Designing an antibody Fv against a Mor transcription activator domain

The target is a protein from Bacillota that contains a Mor transcription activator domain, and the sequence used here may cover only one domain of it. The site is a short loop and the helical surface around it. The binder is an antibody Fv, with residues numbered sequentially along each chain.

Target: MSKNERALNKLKSLVDADVYIKLLVMFAGETIYFPAAGSPKDKQERNRAIQQEYYSGASVPDLMELYGLSESQIRRIIAKVG

Starting Fv: VH: QVQLQESGPGLVAPSQSLSITCTVSGFSLTDYNVNWVRQPPGKGLEWLGMIKDDGTINYNSALKSRLSISKDNSKSQVFLKMNSLHTDDTARYYCARNYKTAMKYWGQGTTLTVSS VL: DIVLTQSPASLSASVGETVTITCRASGNIGNNLAWYQQKQGKSPQLLVYYASNLADGVPSRFSGSGSGTQYSLKINSLQPEDFGSYYCQHSGITESTFGGGTKLEIK

Folding the sequences together gives this model.
């Protein structure tokens, strides 16, 4: 499976099927660069969103899928609120 | 397949206690949160509380003094207990599991009538 | 605590019409708002989560919008099966709450 096919499968899993089809039509033949996330500020903001969603009722498996993180990473993030 | 099913006593006298069981399948209670919601006849939905994967509980603050939620992870069961019942507690009681922060999976509910 | 105010309380409309139901929050809820449909004698069914995301299997004639304290559910080209009650819901950090509901009757 090519690098591009793996990226498209990730995108397909993150959005509704109708949104995915619209994206394929809208960006047909184009290349989109997703810059690497990694600044300490970006991770802090992501982690606060994860914490807020968890305390608002989101489950750990759903957060793992949404953010692409392992169970241990999610549980570490939600424990720090403590 | 995610399923939830409520079971309870049906009819209870005022001032007594209610105990309702939610039996779940298709998911683990150690991974997912479960809500309790009730609906009086002809009225709207009222959230009662949520028990989380780690066993911590959020309660409706207006009812907290009378509510107790617990679970048995190994039996896949969530329990709702309510003390000091009044006729206004007559309602259909549901359990529901979240998807994200919303309640996607619901039981069919069980009716409680509080009547002398 | 967040209070959700739904309007209208009841609504009557014909097949093919477009209707809008509103939900106002007493404070900013950060798009953490869901919409449910409940048909007579049935359990609620999730329509929309996170203000605008359509749940799987929900027809595209339903859409959610809004931000901050003001949210709406829109039903385009109303169908007979859309008869029922509609509820908005916010999942807070300590409590969840439902709006008072809107009863939609098809003429």
């Amino acid at each position: 499976m090519s690098k591009n096919e793996r990226a498209l499968n990730k995108l397909k899993s993150l959005v509704d099927a109708d949104v995915y089809i619209k994206l394929l039509v809208m960006f047909a033949g184009e290349t989109i660069y997703f810059p690497a996330a990694g600044s300490p500020k970006d991770k802090q903001e992501r982690n606060r969103a994860i914490q807020q969603e968890y305390y608002s009722g989101a489950s750990v498996p759903d957060l793992m899928e949404l953010y692409g993180l392992s169970e241990s990473q999610i549980r570490r993030i939600i424990a720090k609120v403590g | 397949q995610v399923q939830l099913q409520e079971s309870g006593p049906g009819l209870v006298a005022p001032s007594q206690s209610l105990s309702i069981t939610c039996t779940v399948s298709g998911f683990s209670l150690t991974d997912y949160n479960v809500n309790w919601v009730r609906q009086p006849p002809g009225k709207g939905l009222e959230w009662l509380g949520m028990i989380k994967d780690d066993g911590t509980i959020n309660y409706n603050s207006a009812l907290k003094s009378r509510l107790s939620i617990s679970k048995d992870n190994s039996k896949s069961q969530v329990f709702l207990k309510m003390n000091s019942l009044h006729t206004d507690d007559t309602a259909r009681y549901y359990c529901a599991r979240n998807y994200k922060t919303a309640m996607k999976y619901w039981g069919q509910g069980t009716t409680l009538t509080v009547s002398s | 605590d967040i209070v959700l105010t739904q309007s209208p309380a009841s609504l009557s409309a014909s097949v093919g019409e477009t209707v809008t139901i509103t939900c106002r929050a007493s404070g900013n809820i950060g798009n953490n708002l869901a919409w449910y449909q409940q048909k007579q004698g049935k359990s609620p069914q999730l329509l929309v989560y996170y203000a605008s995301n359509l749940a799987d299997g929900v027809p595209s004639r339903f859409s959610g919008s809004g931000s901050g304290t003001q949210y709406s559910l829109k039903i385009n080209s109303l169908q007979p099966e859309d008869f029922g009650s509609y509820y908005c819901q916010h999942s807070g950090i300590t409590e969840s709450t439902f709006g008072g509901g809107t009863k939609l009757e098809i003429k």

Every structure and effect described here is a computed prediction, and none has been checked by experiment.

The target loop consists of Gly57, Ala58 and Ser59. The helix before it presents Glu53, Tyr54, Tyr55 and Ser56, and the helical surface after it presents Pro61, Asp62, Glu71 and Arg75. The starting Fv meets this site with all three heavy-chain CDRs (the variable binding loops) and with CDR-L3. Each mutant is compared with the parent sequence, meaning the best design up to that point.

1. The first swap is heavy-chain D31N, in CDR-H1. Asp31 rests against target Pro61, with its negative charge near that of target Glu71. In the model, the change seems to do next to nothing, and the parent sequence stays. Asn31 keeps the Pro61 contact and removes the pairing of like charges. That repulsion probably costs little, perhaps because water screens it.

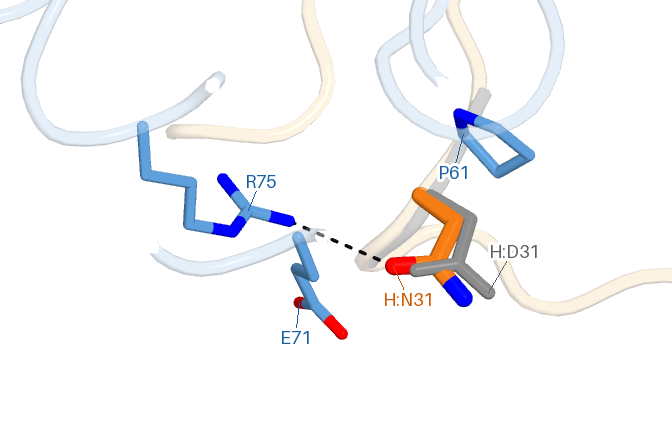
Heavy-chain D31N near target Pro61, Glu71 and Arg75, with the old binder laid onto the new pose; in the close-ups the old side chain is gray, the new one orange and target residues blue. In every panel, a dashed line is a polar contact in that particular model; only those that persist from model to model count as bonds in the text.

2. Heavy-chain Y32K replaces the neighbouring tyrosine, which lies against target Ser59 and Pro61. According to the prediction, Y32K makes the binder worse at holding the target, and it is dropped. The mutant cannot be placed reliably, so its contacts are unknown. Aromatic rings pack well against proline, and a flexible, charged lysine is probably a poor substitute for that flat surface.

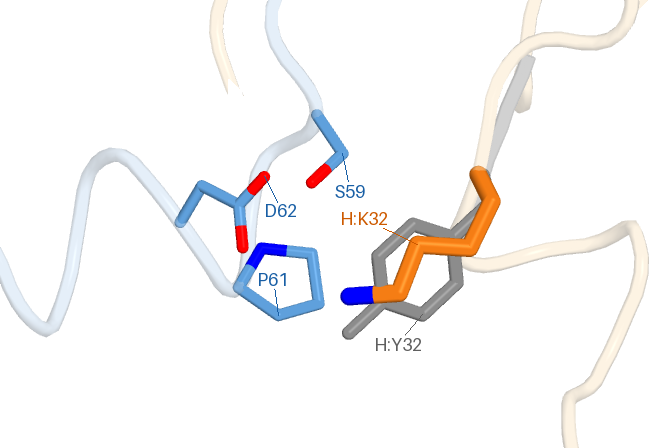
Heavy-chain Y32K, laid onto the earlier design's pose, with target Ser59, Pro61 and Asp62.

3. Light-chain Y49L alters a framework tyrosine that has no lasting contact with the target. For Y49L, the model expects binding to hold, and the parent sequence is unchanged. Leu49 makes no consistent contact either, which suggests that the interface depends little on this side chain.

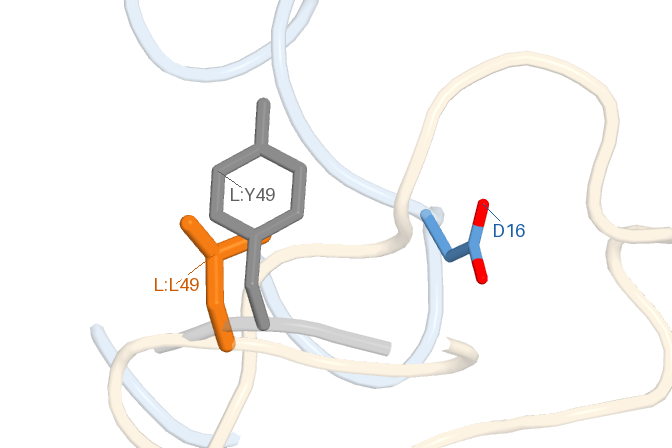
Light-chain Y49L, with target Asp16.

4. Heavy-chain T101D changes a CDR-H3 threonine that sits against target Glu53 and Ser56. If the binder undergoes T101D, its complex is predicted to form less readily, so Thr101 stays. No dependable pose emerges. A plausible cause is that aspartate brings a negative charge up to Glu53 while giving up threonine's methyl group.

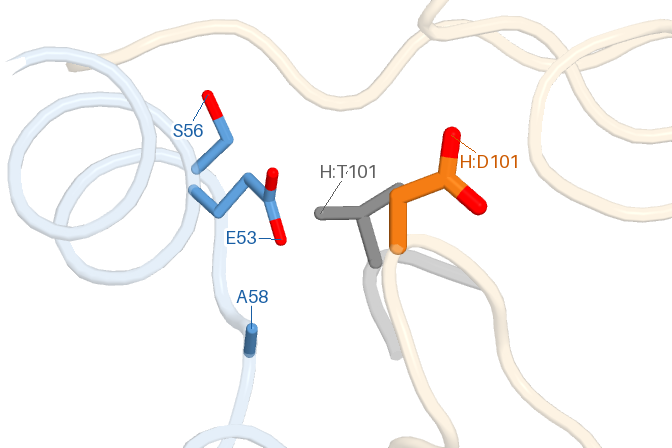
Heavy-chain T101D, with target Glu53, Ser56 and Ala58.

5. Heavy-chain M50S shortens a CDR-H2 residue that touches target Gly57. The swap seems to leave predicted binding about where it was, and it is not adopted. Ser50 has no regular contact with the target. Elsewhere, heavy-chain Lys52 gains a hydrogen bond to the backbone of target Tyr54, while heavy-chain Asp53 loses its salt bridge to target Arg75. The gain and the losses may roughly cancel.

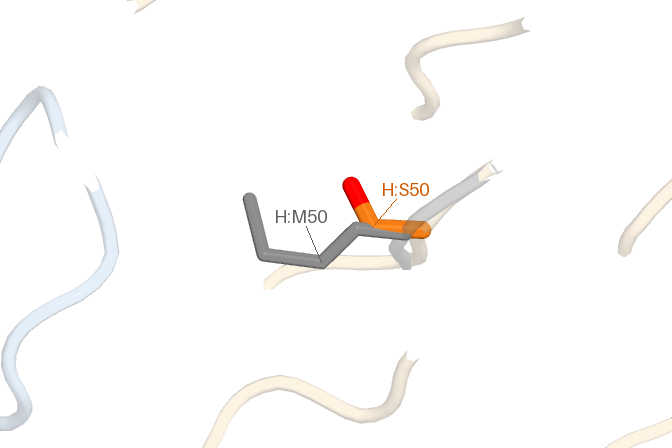
Heavy-chain M50S, with the old binder laid onto the new pose and no target residue near enough to draw.

6. Light-chain S91E acts on CDR-L3, where Ser91 lies against target Ser56 and forms a backbone hydrogen bond with it. The prediction is that S91E weakens the binder's hold, and the mutant is set aside. Its position on the target is uncertain. Serine permits a close approach, and a longer, charged glutamate probably cannot fit there without crowding or shedding its bound water.

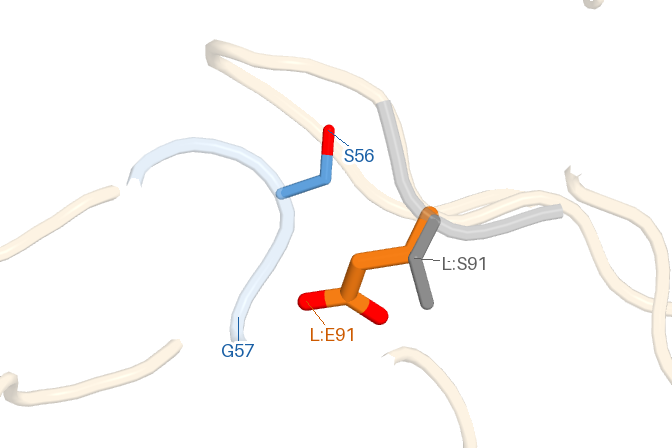
Light-chain S91E, with target Ser56 and Gly57.

7. Heavy-chain Y32T returns to the tyrosine that covers target Ser59 and Pro61. For Y32T, the model expects binding to fall, so Tyr32 remains. This mutant also lacks a trustworthy pose. Since a small neutral residue suffers as the long charged lysine does, the simplest inference is that both miss the aromatic ring.

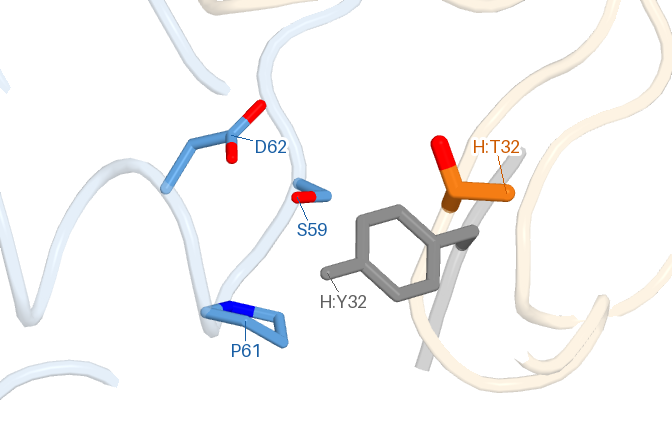
Heavy-chain Y32T, with target Ser59, Pro61 and Asp62.

8. Heavy-chain N98I replaces a CDR-H3 asparagine that hydrogen-bonds to the backbone of target Gly57. With N98I, the complex is expected to form less readily, and the parent sequence stands. The model settles on no convincing arrangement. Glycine leaves its backbone accessible to a polar partner, and isoleucine's side chain cannot hydrogen-bond, which may explain the decline.

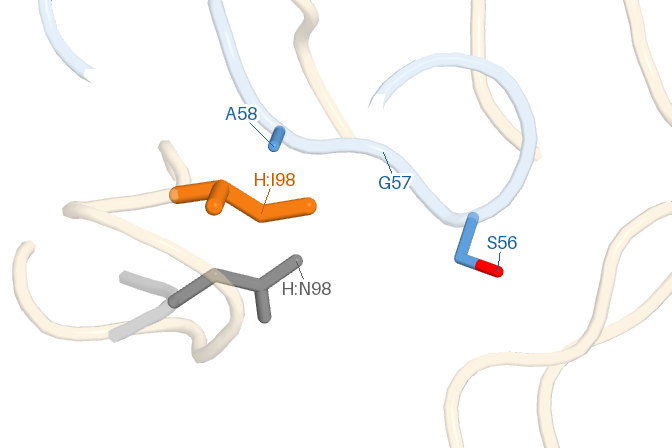
Heavy-chain N98I, with target Ser56, Gly57 and Ala58.

9. Heavy-chain K100R exchanges one positive residue for another in CDR-H3, where Lys100 makes a backbone hydrogen bond to target Asp62. The change seems to help predicted binding greatly, and this mutant becomes the parent sequence. Arg100 keeps that bond, forms a salt bridge with target Glu53 and packs against target Leu66. The charge is the same, so the likely advantage is geometry: arginine reaches farther, and its flat guanidinium group suits a carboxylate partner.

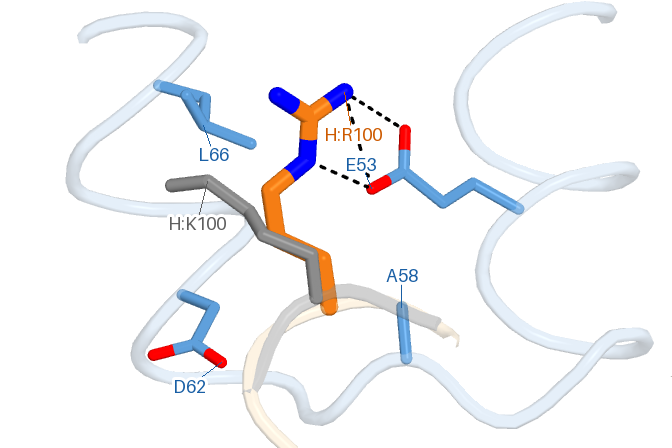
Heavy-chain K100R, with target Glu53, Ala58, Asp62 and Leu66.

10. Heavy-chain N98G, made with Arg100 in place, removes the side chain that bonds to the backbone of target Gly57. According to the prediction, N98G makes the binder worse at holding the target, and Asn98 is retained. Gly98 only grazes target Asp62. Backbone hydrogen bonds appear from heavy-chain Thr30 to target Arg75 and from heavy-chain Asn33 to target Ser59, and light-chain Tyr50 hydrogen-bonds to target Glu53, but these evidently do not compensate. Both glycine and isoleucine lack asparagine's amide, which points to its bond with Gly57 as the feature that matters.

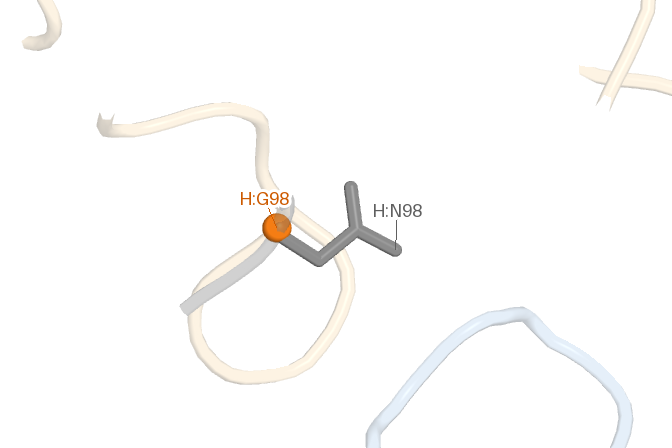
Heavy-chain N98G, with the old binder laid onto the new pose and no target residue within drawing range.

11. Heavy-chain D53L changes a CDR-H2 aspartate that touches and hydrogen-bonds to target Tyr54 and forms a salt bridge with target Arg75. For D53L, the model expects binding to fall sharply, and the swap is discarded. No reliable pose is found. Leucine is similar in shape but can make neither polar interaction. The M50S mutant loses the salt bridge with little net effect, so the Tyr54 bond, or the loss of both together, may be the larger issue.

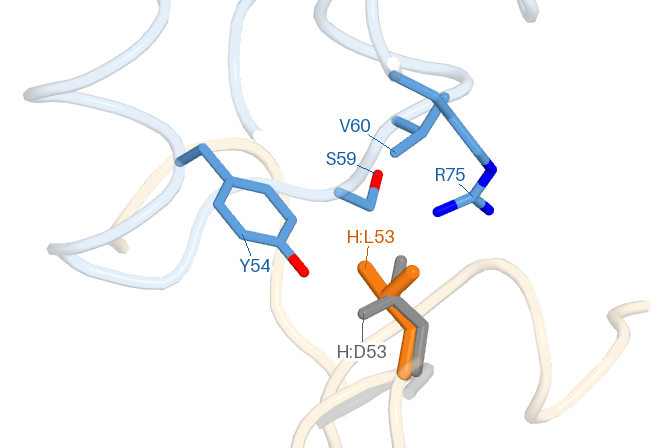
Heavy-chain D53L, laid onto the earlier design's pose, with target Tyr54, Ser59, Val60 and Arg75.

12. Heavy-chain N33M replaces the CDR-H1 asparagine that also hydrogen-bonds to the backbone of target Gly57. If the binder undergoes N33M, its complex is predicted to form more readily, and Met33 joins Arg100 in the parent sequence. The methionine gives up the bond and lies against target Tyr54 and Gly57. Its flexible, nonpolar chain probably covers this patch well enough to outweigh the loss. Asparagines that bond to the same target residue need not be equally valuable.

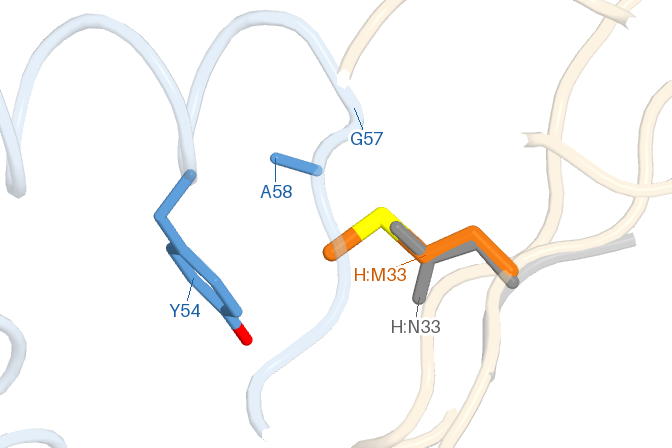
Heavy-chain N33M, with target Tyr54, Gly57 and Ala58.

13. Heavy-chain K52F changes a CDR-H2 lysine that has no persistent target contact in the parent sequence. The swap seems to improve predicted binding and is carried forward. Phe52 packs against target Tyr54 and Tyr55. Heavy-chain Met33 now also touches target Ala58 and Ser59, while light-chain Ser91 loses its hydrogen bond to the backbone of target Ser56. The gain likely comes from burying aromatic surface and seating the target loop more snugly.

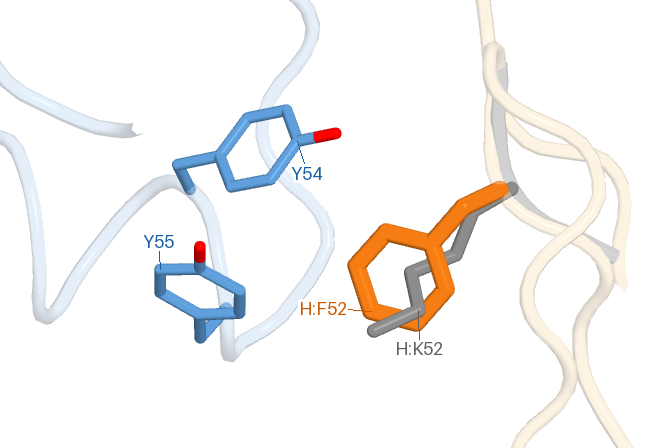
Heavy-chain K52F, with target Tyr54 and Tyr55.

14. Light-chain S96A removes a hydroxyl from a CDR-L3 residue that does not regularly meet the target. By the model's estimate, the binder is no better or worse at holding the target, and Ser96 is kept. Ala96 also stays clear of the target, so there is probably little to gain or lose from this small change.

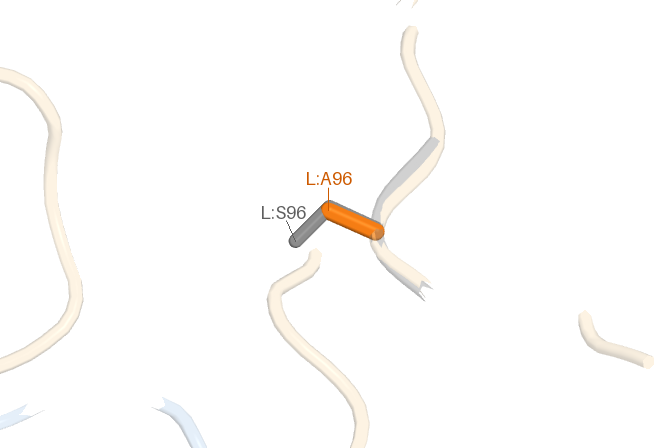
Light-chain S96A, with no target residue close enough to show.

15. Heavy-chain Y99I replaces a CDR-H3 tyrosine that leans on target Asp62. For Y99I, binding is expected to stay roughly level, and the parent sequence is retained. Ile99 only brushes Asp62, while light-chain Ser91 regains a backbone hydrogen bond to target Ser56. Either the ring contributes little or the restored bond offsets its loss.

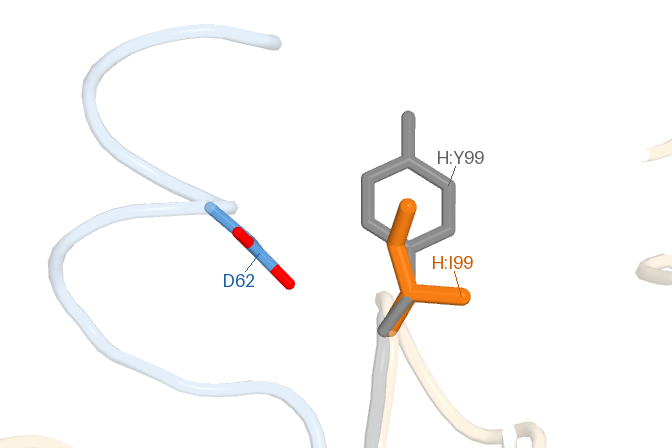
Heavy-chain Y99I, with target Asp62.

The best design overall carries heavy-chain K100R, N33M and K52F. It is predicted to bind far better than the starting Fv, and its interface is modelled with confidence.

Final Fv: VH: QVQLQESGPGLVAPSQSLSITCTVSGFSLTDYMVNWVRQPPGKGLEWLGMIFDDGTINYNSALKSRLSISKDNSKSQVFLKMNSLHTDDTARYYCARNYRTAMKYWGQGTTLTVSS VL: DIVLTQSPASLSASVGETVTITCRASGNIGNNLAWYQQKQGKSPQLLVYYASNLADGVPSRFSGSGSGTQYSLKINSLQPEDFGSYYCQHSGITESTFGGGTKLEIK

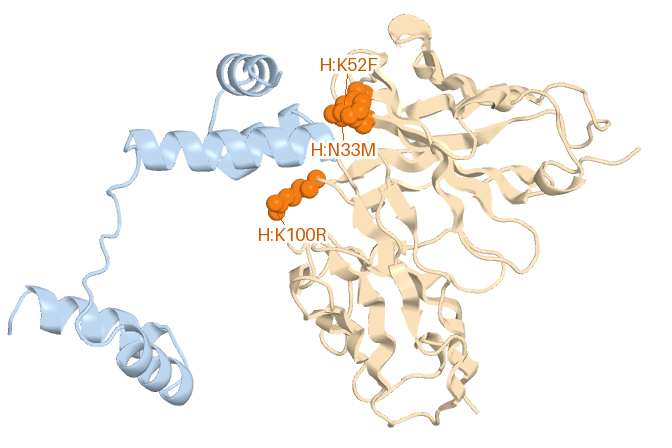
The whole final complex, with the target pale blue, the binder pale orange and the side chains that differ from the start as orange spheres.

For this target, the predictions favor nonpolar packing combined with well-placed polar anchors. On the heavy chain, the anchors are arginine at 100, reaching target Glu53 and Leu66; aspartate at 53, facing target Tyr54 and Arg75; and asparagine at 98, bonding to the Gly57 backbone. The favored packing residues are tyrosine at 32 against target Ser59 and Pro61, methionine at 33 along target Tyr54 and the loop, and phenylalanine at 52 against target Tyr54 and Tyr55. Small, uncharged residues suit heavy-chain 101 and light-chain 91, both beside target Ser56.

Heavy-chain 31, 50 and 99 and light-chain 49 and 96 appear more tolerant, though each is tested with only one substitute. The predictions argue against acidic side chains at heavy-chain 101 or light-chain 91, against losing the ring at heavy-chain 32, and against stripping the polar groups from heavy-chain 53 or 98.